Side-chain requirements of an antibody Fv directed at pertussis toxin subunit 5

The site considered here, on subunit 5 of the toxin from Bordetella pertussis, posed a problem of mixed chemistry. Its strands placed charged side chains beside aromatic and aliphatic ones, next to a loop rich in proline and glycine. A binder had to cover the nonpolar surface while compensating polar groups for the water they lost.

Target sequence: GLPTHLYKNFTVQELALKLKGKNQEFCLTAFMSGRSLVRACLSDAGHEHDTWFDTMLGFAISAYALKSRIALTVEDSPYPGTPGDLLELQICPLNGYCE

Starting Fv: VH: EVQLVESGGGLVQPGGSLRLSCAASGFTSKVLIMNWVRQAPGKGLEWVGEIIDIFGTITTHYAESVKGRFTISRDDSKNSLYLQMNSLKTEDTAVYYCARDDVIFRNEGQPKPKPPPWGQGTTVTVSS VL: DIVMTQTPLSLSVTPGQPASISCKSSQSLLLYEGHAALNWVLQKPGQSPQRLIYEVSNRFSGVPDRFSGSGSGTDFTLKISRVEAEDVGVYYCMQTLQGTTFGQGTKLEIK

Here is the predicted structure of the unmutated complex.
Amino acid sequence: GLPTHLYKNFTVQELALKLKGKNQEFCLTAFMSGRSLVRACLSDAGHEHDTWFDTMLGFAISAYALKSRIALTVEDSPYPGTPGDLLELQICPLNGYCE
Amino acid sequence: EVQLVESGGGLVQPGGSLRLSCAASGFTSKVLIMNWVRQAPGKGLEWVGEIIDIFGTITTHYAESVKGRFTISRDDSKNSLYLQMNSLKTEDTAVYYCARDDVIFRNEGQPKPKPPPWGQGTTVTVSS
Amino acid sequence: DIVMTQTPLSLSVTPGQPASISCKSSQSLLLYEGHAALNWVLQKPGQSPQRLIYEVSNRFSGVPDRFSGSGSGTDFTLKISRVEAEDVGVYYCMQTLQGTTFGQGTKLEIK
């Protein structure tokens, strides 16, 4: 598969939800001091029979609303300038950092 | 092409106030990181403060030497960044630069970035 | 504030010879996965400063490949493999992890 990367201690700056064909897709943009941005998206394609998309979206909304630090695992896109695929999202400890 | 032009420098007495401006052409990014950096005569570069706008979330930070005396603000209608300097001291004498910084998109394979621009500087002299 | 310490503060180099500038930070500049918020800036005589390198080792577009950066954590080095007359000026290391802090500067001159 494509390479995956773990990005720690970012904060969600923007969430966007849209239709992409028949599927819903949300994207988050996260920032960390030192001028770093990461964009990652999750589609509901392949999740027609589970709650994965809704659960991840809820997690992302919570992180955004709380202005919490997060850690996220992203699978790289094969196409330059395009967001990766969001695989995992962790809200970091209250008043702390993800280790 | 983004160009930065500082203005508003001059001679001021200790305890006085001065407002510097930084005009930016092509001020259209949803991500904006701007800095004020100063250089006293014959000395090195010293950061003064920053304003960071990431998709509408705006924060400012200041060097300890100026915190509480200097304020960074912006006026989007005029594509301008301001440095309000209050309670000026002789050690604030310097050439003041505004400088842009860029973000790095980590997971997107972006091309090698161009160096972010610096202005030409405006001179502030604080003297009795 | 994070303190940045440069050595040497002055360097005189014969054209064509290498140059090396060291920078130490008072605390780790590590971001994640080995990346660090350490940058290099050059101010040529009579000019505004210009950025050379971001995140330890990445050259901005238009910066000659004779400039290279290395280091990790708190210890960083800028190397110029073959100094040219146009390289004269003052070099600063610069951290961008918590606000911004510059080193004292290293004046590079040609013998």
């Amino acid at each position: 598969g494509l390479p995956t990367h773990l990005y720690k201690n970012f904060t969600v700056q923007e969430l966007a939800l849209k239709l992409k064909g028949k599927n819903q897709e949300f994207c988050l943009t996260a920032f960390m001091s030192g001028r770093s941005l990461v964009r990652a998206c999750l589609s509901d394609a392949g999740h027609e029979h589970d709650t994965w998309f809704d659960t991840m979206l809820g997690f992302a909304i919570s992180a955004y609303a709380l202005k919490s630090r997060i850690a996220l695992t992203v699978e790289d896109s094969p196409y330059p300038g395009t967001p990766g695929d969001l695989l995992e999202l962790q809200i970091c400890p209250l008043n702390g950092y993800c280790e | 092409e983004v160009q930065l032009v500082e203005s508003g420098g001059g001679l001021v007495q200790p305890g006085g106030s001065l407002r510097l401006s930084c005009a930016a052409s092509g001020f259209t990014s949803k991500v904006l990181i701007m800095n004020w950096v100063r250089q006293a005569p014959g000395k090195g570069l010293e950061w003064v403060g920053e304003i960071i706008d990431i998709f509408g979330t705006i924060t400012t930070h200041y060097a300890e030497s100026v915190k509480g005396r200097f304020t960074i603000s912006r006026d989007d209608s005029k594509n301008s960044l301001y440095l309000q300097m209050n309670s000026l001291k002789t050690e604030d004498t310097a050439v003041y630069y505004c400088a842009r910084d860029d973000v790095i998109f980590r997971n997107e394979g972006q091309p090698k970035p161009k160096p972010p621009p610096w202005g030409q500087g405006t001179t502030v002299t604080v003297s009795s | 504030d994070i303190v940045m310490t440069q050595t040497p503060l002055s360097l005189s180099v014969t054209p064509g010879q290498p140059a090396s500038i060291s920078c130490k930070s008072s605390q780790s500049l590590l971001l994640y996965e080995g990346h660090a918020a350490l940058n290099w800036v050059l101010q040529k005589p009579g000019q505004s400063p210009q950025r050379l390198i971001y995140e330890v080792s990445n050259r901005f577009s238009g910066v000659p490949d004779r400039f290279s950066g290395s280091g990790s954590g708190t210890d960083f080095t800028l190397k110029i493999s073959r100094v040219e007359a146009e390289d004269v000026g003052v070099y600063y290391c610069m951290q961008t992890l918590q606000g911004t802090t510059f080193g004292q500067g290293t004046k590079l001159e040609i013998k």

No binding was measured, and every structure and outcome below was a prediction. Binder residues carry the prefix H: (heavy) or L: (light), target residues carry none, and numbering is sequential along each chain. Each mutant was made from, and compared with, the best design so far, termed the incumbent.

1. Against the target, the H:N107V form was predicted to perform on a par with the incumbent. In CDR-H3, asparagine had rested on Y7 and hydrogen-bonded to the R39 backbone, whereas valine lay against G81 and T82. The neighbouring H:E108 lost its salt bridge to R39, so the new packing may have offset polar losses.

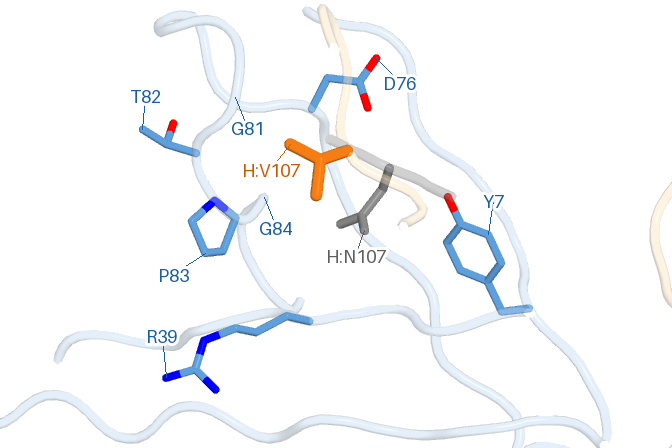
H:N107V near target Y7, R39, G81 and T82, with the old side chain gray, the new one orange and target residues blue. Each close-up shows one of several predicted models, with close polar atoms joined by dashes; only those that persist from model to model count as bonds in the text.

2. With H:D53N/L:G34E, the modelled binder appeared to bind just as tightly. Neither position, in CDR-H2 and CDR-L1 respectively, touched the target steadily before or after, which probably explained the tolerance of altered charge.

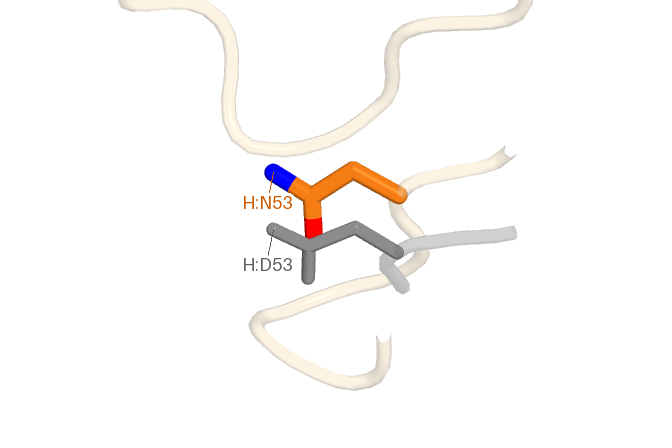
H:D53N, with no target residue close enough to draw.

3. With H:I54V in place, the binder was predicted to match the incumbent. Valine, one carbon smaller, preserved the CDR-H2 contact with Q13 and F31, suggesting that the extra carbon was dispensable.

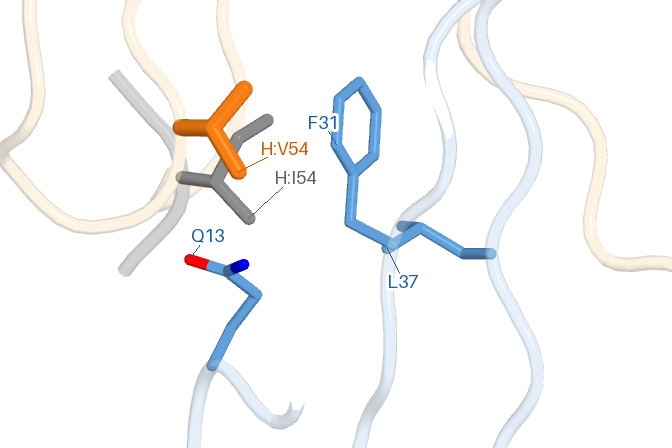
H:I54V beside target Q13, F31 and L37.

4. H:I52Y yielded a binder expected to grip as firmly as the incumbent. This CDR-H2 isoleucine had only grazed F31 and R35, while tyrosine packed against the former and hydrogen-bonded to the latter. However, the salt bridge from H:E50 to R35 disappeared, perhaps cancelling the gain.

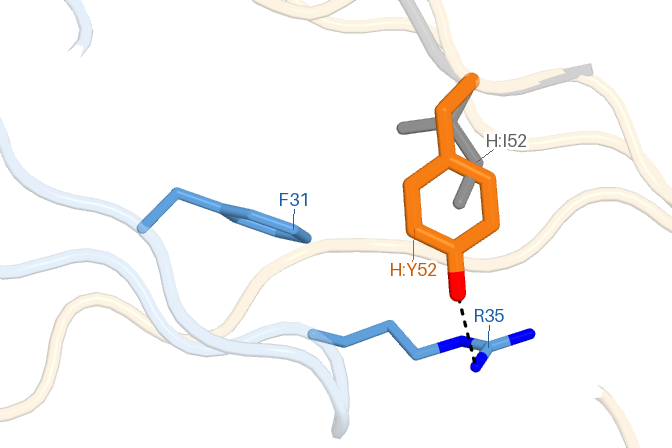
H:I52Y beside target F31 and R35.

5. H:V103Q gave what was likely a poorer binder, by prediction, than the incumbent. The CDR-H3 valine had sat against R35 and L37, a plausible setting for a compact nonpolar group. The mutant could not be placed reliably on the target, so no new contacts were available to explain the decline.

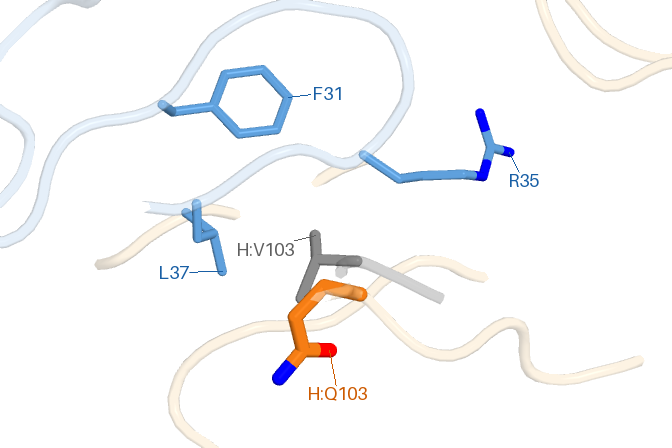
H:V103Q with target F31, R35 and L37.

6. The H:I104Y form performed level with the incumbent in the computation. Both residues joined CDR-H3 to R35 and L37 through backbone-to-backbone hydrogen bonds, which need not depend on the side chain.

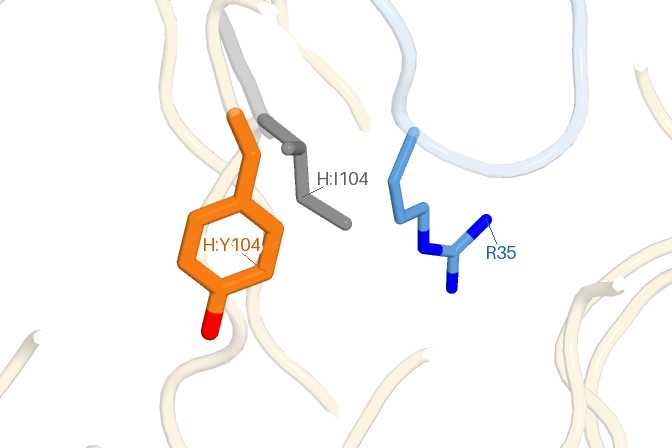
H:I104Y next to target R35.

7. With H:I54A, predicted binding appeared no more or less tight. Alanine gave up the packing on F31 and scarcely reached Q13, although the adjacent H:F55 now met Q13. Bulk at H:54 therefore seemed unnecessary.

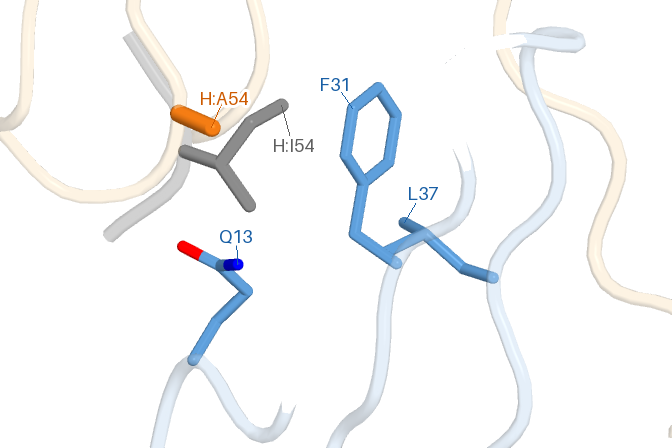
H:I54A facing target Q13, F31 and L37.

8. With H:I54Q/H:V103Q in place, the binder was computed to equal the incumbent. H:Q54 merely brushed Q13, F31 and G34, but H:Q103 retained the packing on R35 and L37 and added a hydrogen bond to the G34 backbone. Since H:V103Q alone had fared worse, its effect apparently depended on H:54, possibly through the room available to satisfy its amide.

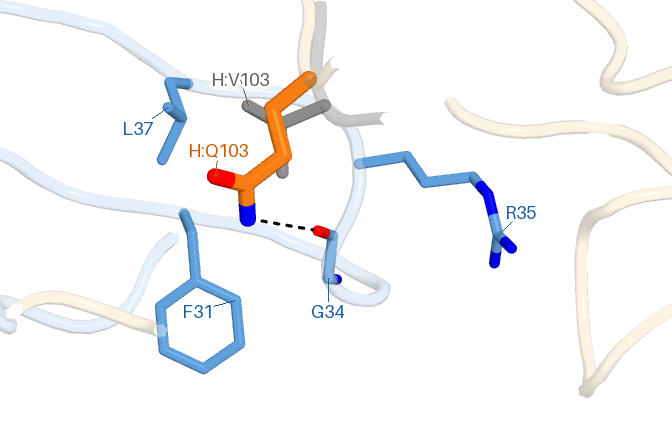
H:V103Q among target F31, G34, R35 and L37.

9. H:E108D/H:Q110S yielded a binder whose predicted grip was about as firm as the incumbent's. In CDR-H3, the shorter aspartate lost glutamate's packing and its salt bridge to R39, but kept backbone bonding to G81 and extended it to T82. H:S110 skimmed G81, where glutamine had made no lasting contact. The salt bridge thus seemed replaceable.

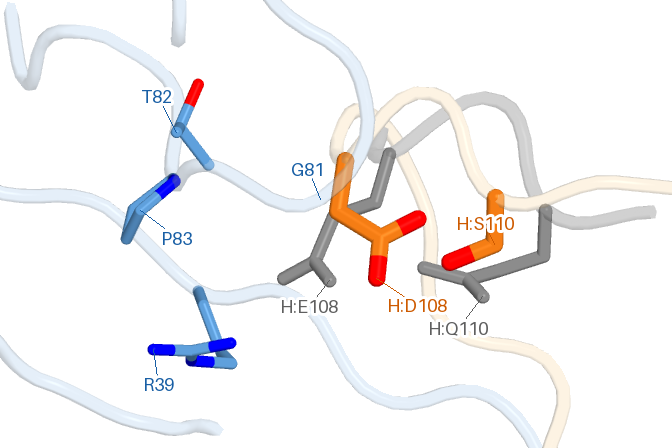
H:E108D/H:Q110S near target R39, G81, T82 and P83.

10. H:R106K gave a likely better binder in the prediction, and it replaced the starting design as incumbent. Lysine kept the CDR-H3 packing on Y7, S36 and V38 and the backbone bond to L37, but lost arginine's hydrogen bond to S36. Meanwhile, H:N107 gained a backbone hydrogen bond to Y7 and contact with V74. Replacing the broad guanidinium with a small amine may have let the loop settle more favorably.

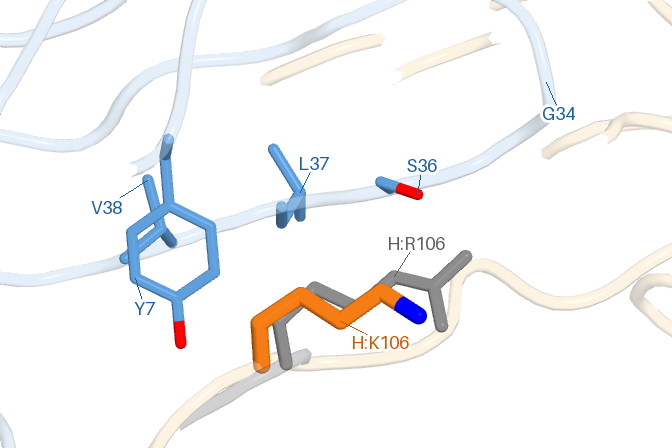
H:R106K against target Y7, S36, L37 and V38.

11. With L:G34E, the binder appeared in the model to bind as tightly as the new incumbent. Like glycine, glutamate found no stable partner on the target. Elsewhere H:K30 formed a salt bridge with E14 and H:N107 left Y7, shifts with no evident link to the edit.

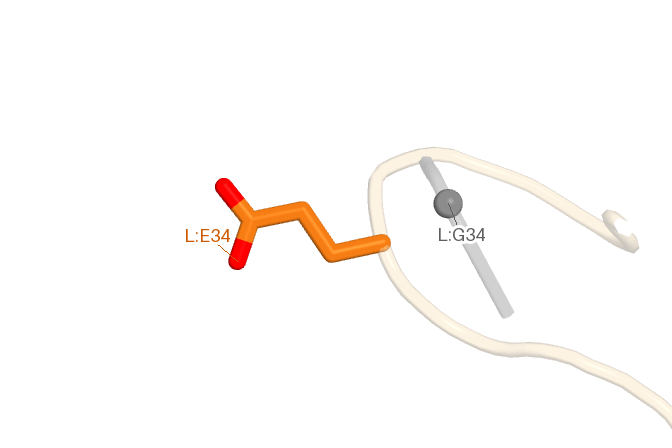
L:G34E, with no target residue within drawing distance.

12. Against the target, the H:D101E form was expected to perform about as well as the incumbent. Either acid at this CDR-H3 position lay against R35 and formed a salt bridge with it, so the pairing seemed to accommodate an extra methylene.

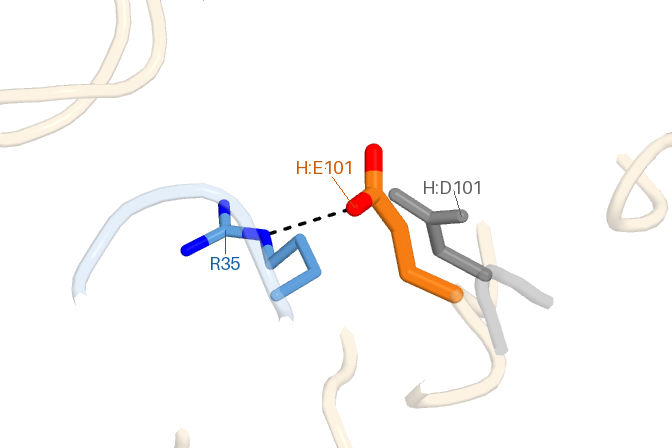
H:D101E opposite target R35.

13. With H:N107G/L:H35Y in place, the binder was predicted to outperform the incumbent, and both edits were carried forward. Glycine surrendered the packing on Y7 and V74 and the bond to R39, but kept its backbone bond to Y7. Both it and H:G109 now bonded to the S77 backbone, perhaps because glycine permits conformations that other residues resist. Neither residue at L:35, in CDR-L1, engaged the target steadily, but the edits were not tested separately and neither could be credited alone.

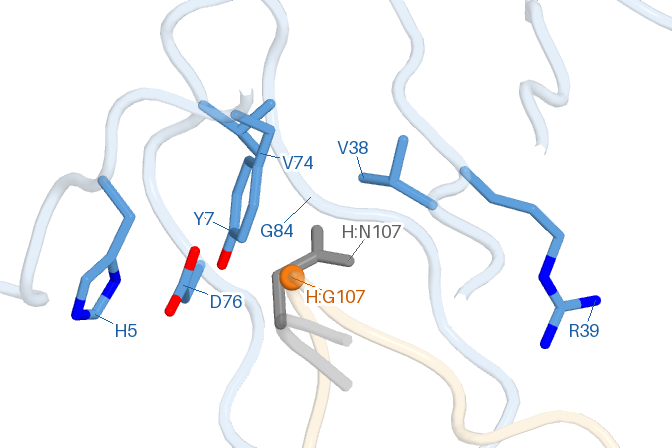
H:N107G amid target Y7, R39, V74, D76 and G84.

14. H:I33W yielded a binder computed to grip less firmly than the incumbent. The CDR-H1 isoleucine had leaned on R35, and tryptophan spread onto F31 and G34 as well. Yet H:E50 lost its salt bridge to R35, and H:F55 left Q13 and E14. The large indole probably disturbed several neighbours, since losing that bridge had been tolerated in mutant 4.

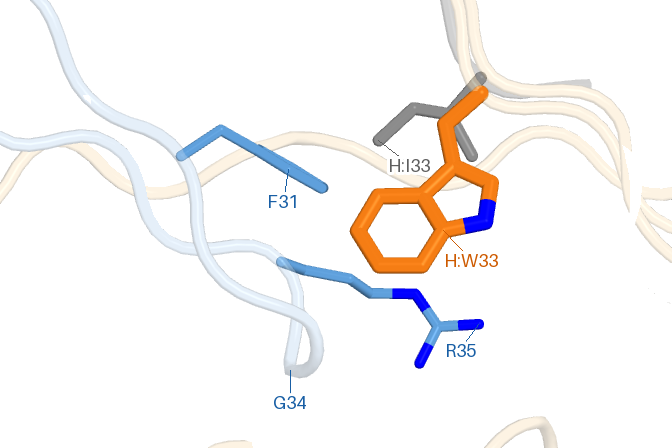
H:I33W beside target F31, G34 and R35.

15. H:I54V gave what was predicted to be a slightly better binder, which became the incumbent. Valine again preserved the packing on Q13 and F31. Elsewhere, H:K106 gained contact with V38, H:G107 a backbone bond to G84, and L:Y32 a hydrogen bond to S36. The same edit had been neutral in mutant 3, so its small benefit may have depended on the intervening changes.

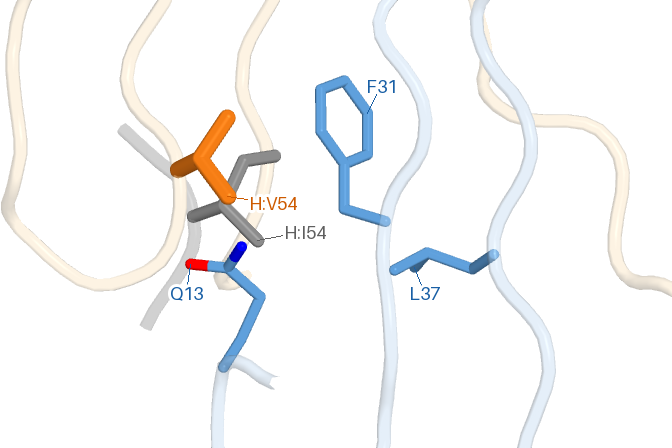
H:I54V with target Q13, F31 and L37.

16. Against the target, the H:F105V form performed better than the incumbent in the model and was retained. The CDR-H3 phenylalanine had covered L37 and R39, which valine hardly reached, and the bond from L:Y32 to S36 vanished. These contacts did not explain the gain. Conceivably, β-branched valine favored an extended backbone between H:I104 and H:K106, both bonded to the target strand.

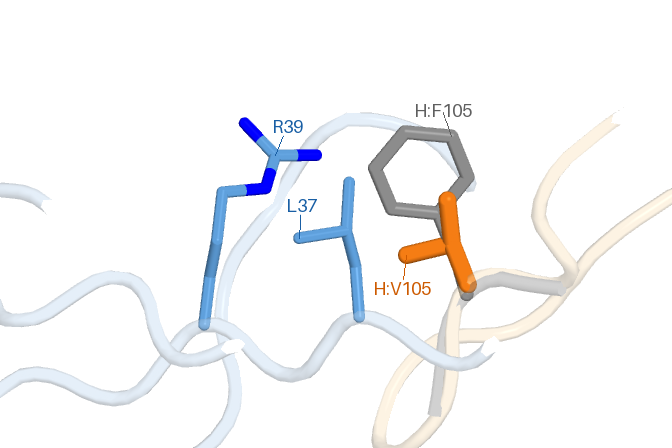
H:F105V near target L37 and R39.

17. With L:E33W, the binder was predicted to bind less tightly. The CDR-L1 glutamate had by now only a glancing contact with target residue L6, whereas tryptophan hydrogen-bonded to that residue's backbone and lay against target H5. The added contacts left the decline unexplained, although H:K106 lost its packing on S36.

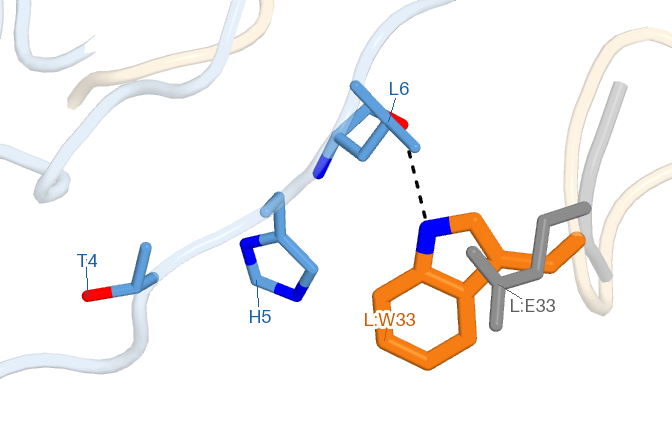
L:E33W alongside target T4, H5 and L6.

18. With H:G109P in place, the binder was expected to match the incumbent, and the edit was not retained. Proline, which lacks a backbone NH, exchanged this CDR-H3 glycine's hydrogen bond to S77 for packing on P78, Y79 and P80, while H:P111 left P80. The trade was apparently even.

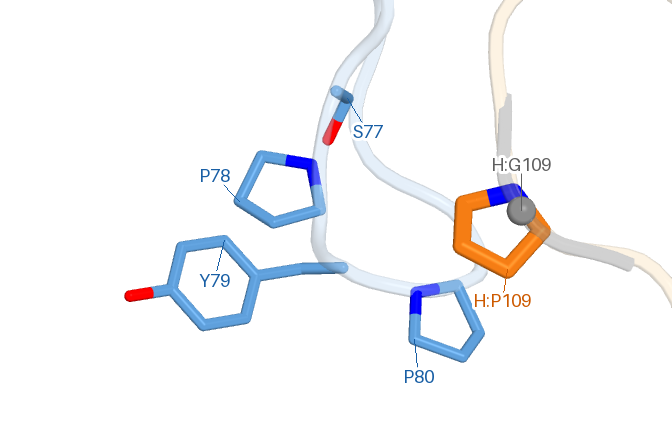
H:G109P against target S77, P78, Y79 and P80.

The best design overall was mutant 16, which carried H:I54V/H:F105V/H:R106K/H:N107G/L:H35Y. It was predicted to bind far better than the starting Fv, although its interface was modelled with only moderate confidence.

Final Fv: VH: EVQLVESGGGLVQPGGSLRLSCAASGFTSKVLIMNWVRQAPGKGLEWVGEIIDVFGTITTHYAESVKGRFTISRDDSKNSLYLQMNSLKTEDTAVYYCARDDVIVKGEGQPKPKPPPWGQGTTVTVSS VL: DIVMTQTPLSLSVTPGQPASISCKSSQSLLLYEGYAALNWVLQKPGQSPQRLIYEVSNRFSGVPDRFSGSGSGTDFTLKISRVEAEDVGVYYCMQTLQGTTFGQGTKLEIK

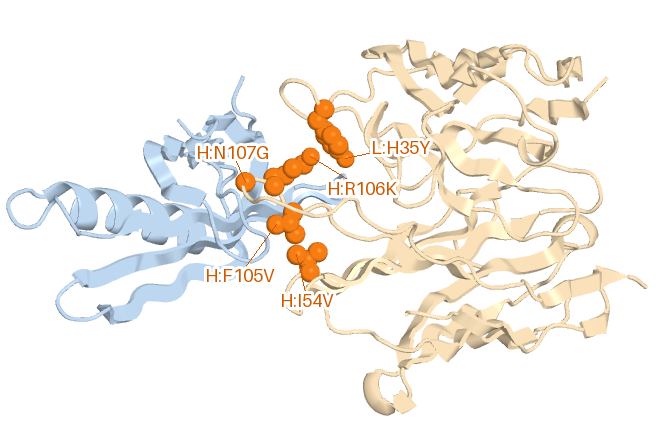
The final complex, with the target pale blue, the binder pale orange and side chains differing from the start as orange spheres.

Taken together, the predictions favored a binder whose CDR-H3 backbone bonded to the target's, through H:I104 and H:K106 at R35 and L37, and through H:G107 and H:G109 at S77. Along this stretch they preferred smaller side chains: valine over phenylalanine at H:105, lysine over arginine at H:106, and glycine at H:107, the last tested only with L:H35Y. Around R35, the favored arrangement combined acids at H:50 and H:101 with aliphatic residues at H:33 and H:103. H:V54 and H:F55 covered the patch around Q13, while L:L31 and L:Y32 covered that around M32. H:K30 and H:E108 supplied salt bridges to E14 and R39, though neither bridge seemed essential. The predictions argued against tryptophan at H:33 or L:33, despite its added contacts, and against glutamine at H:103 introduced on its own.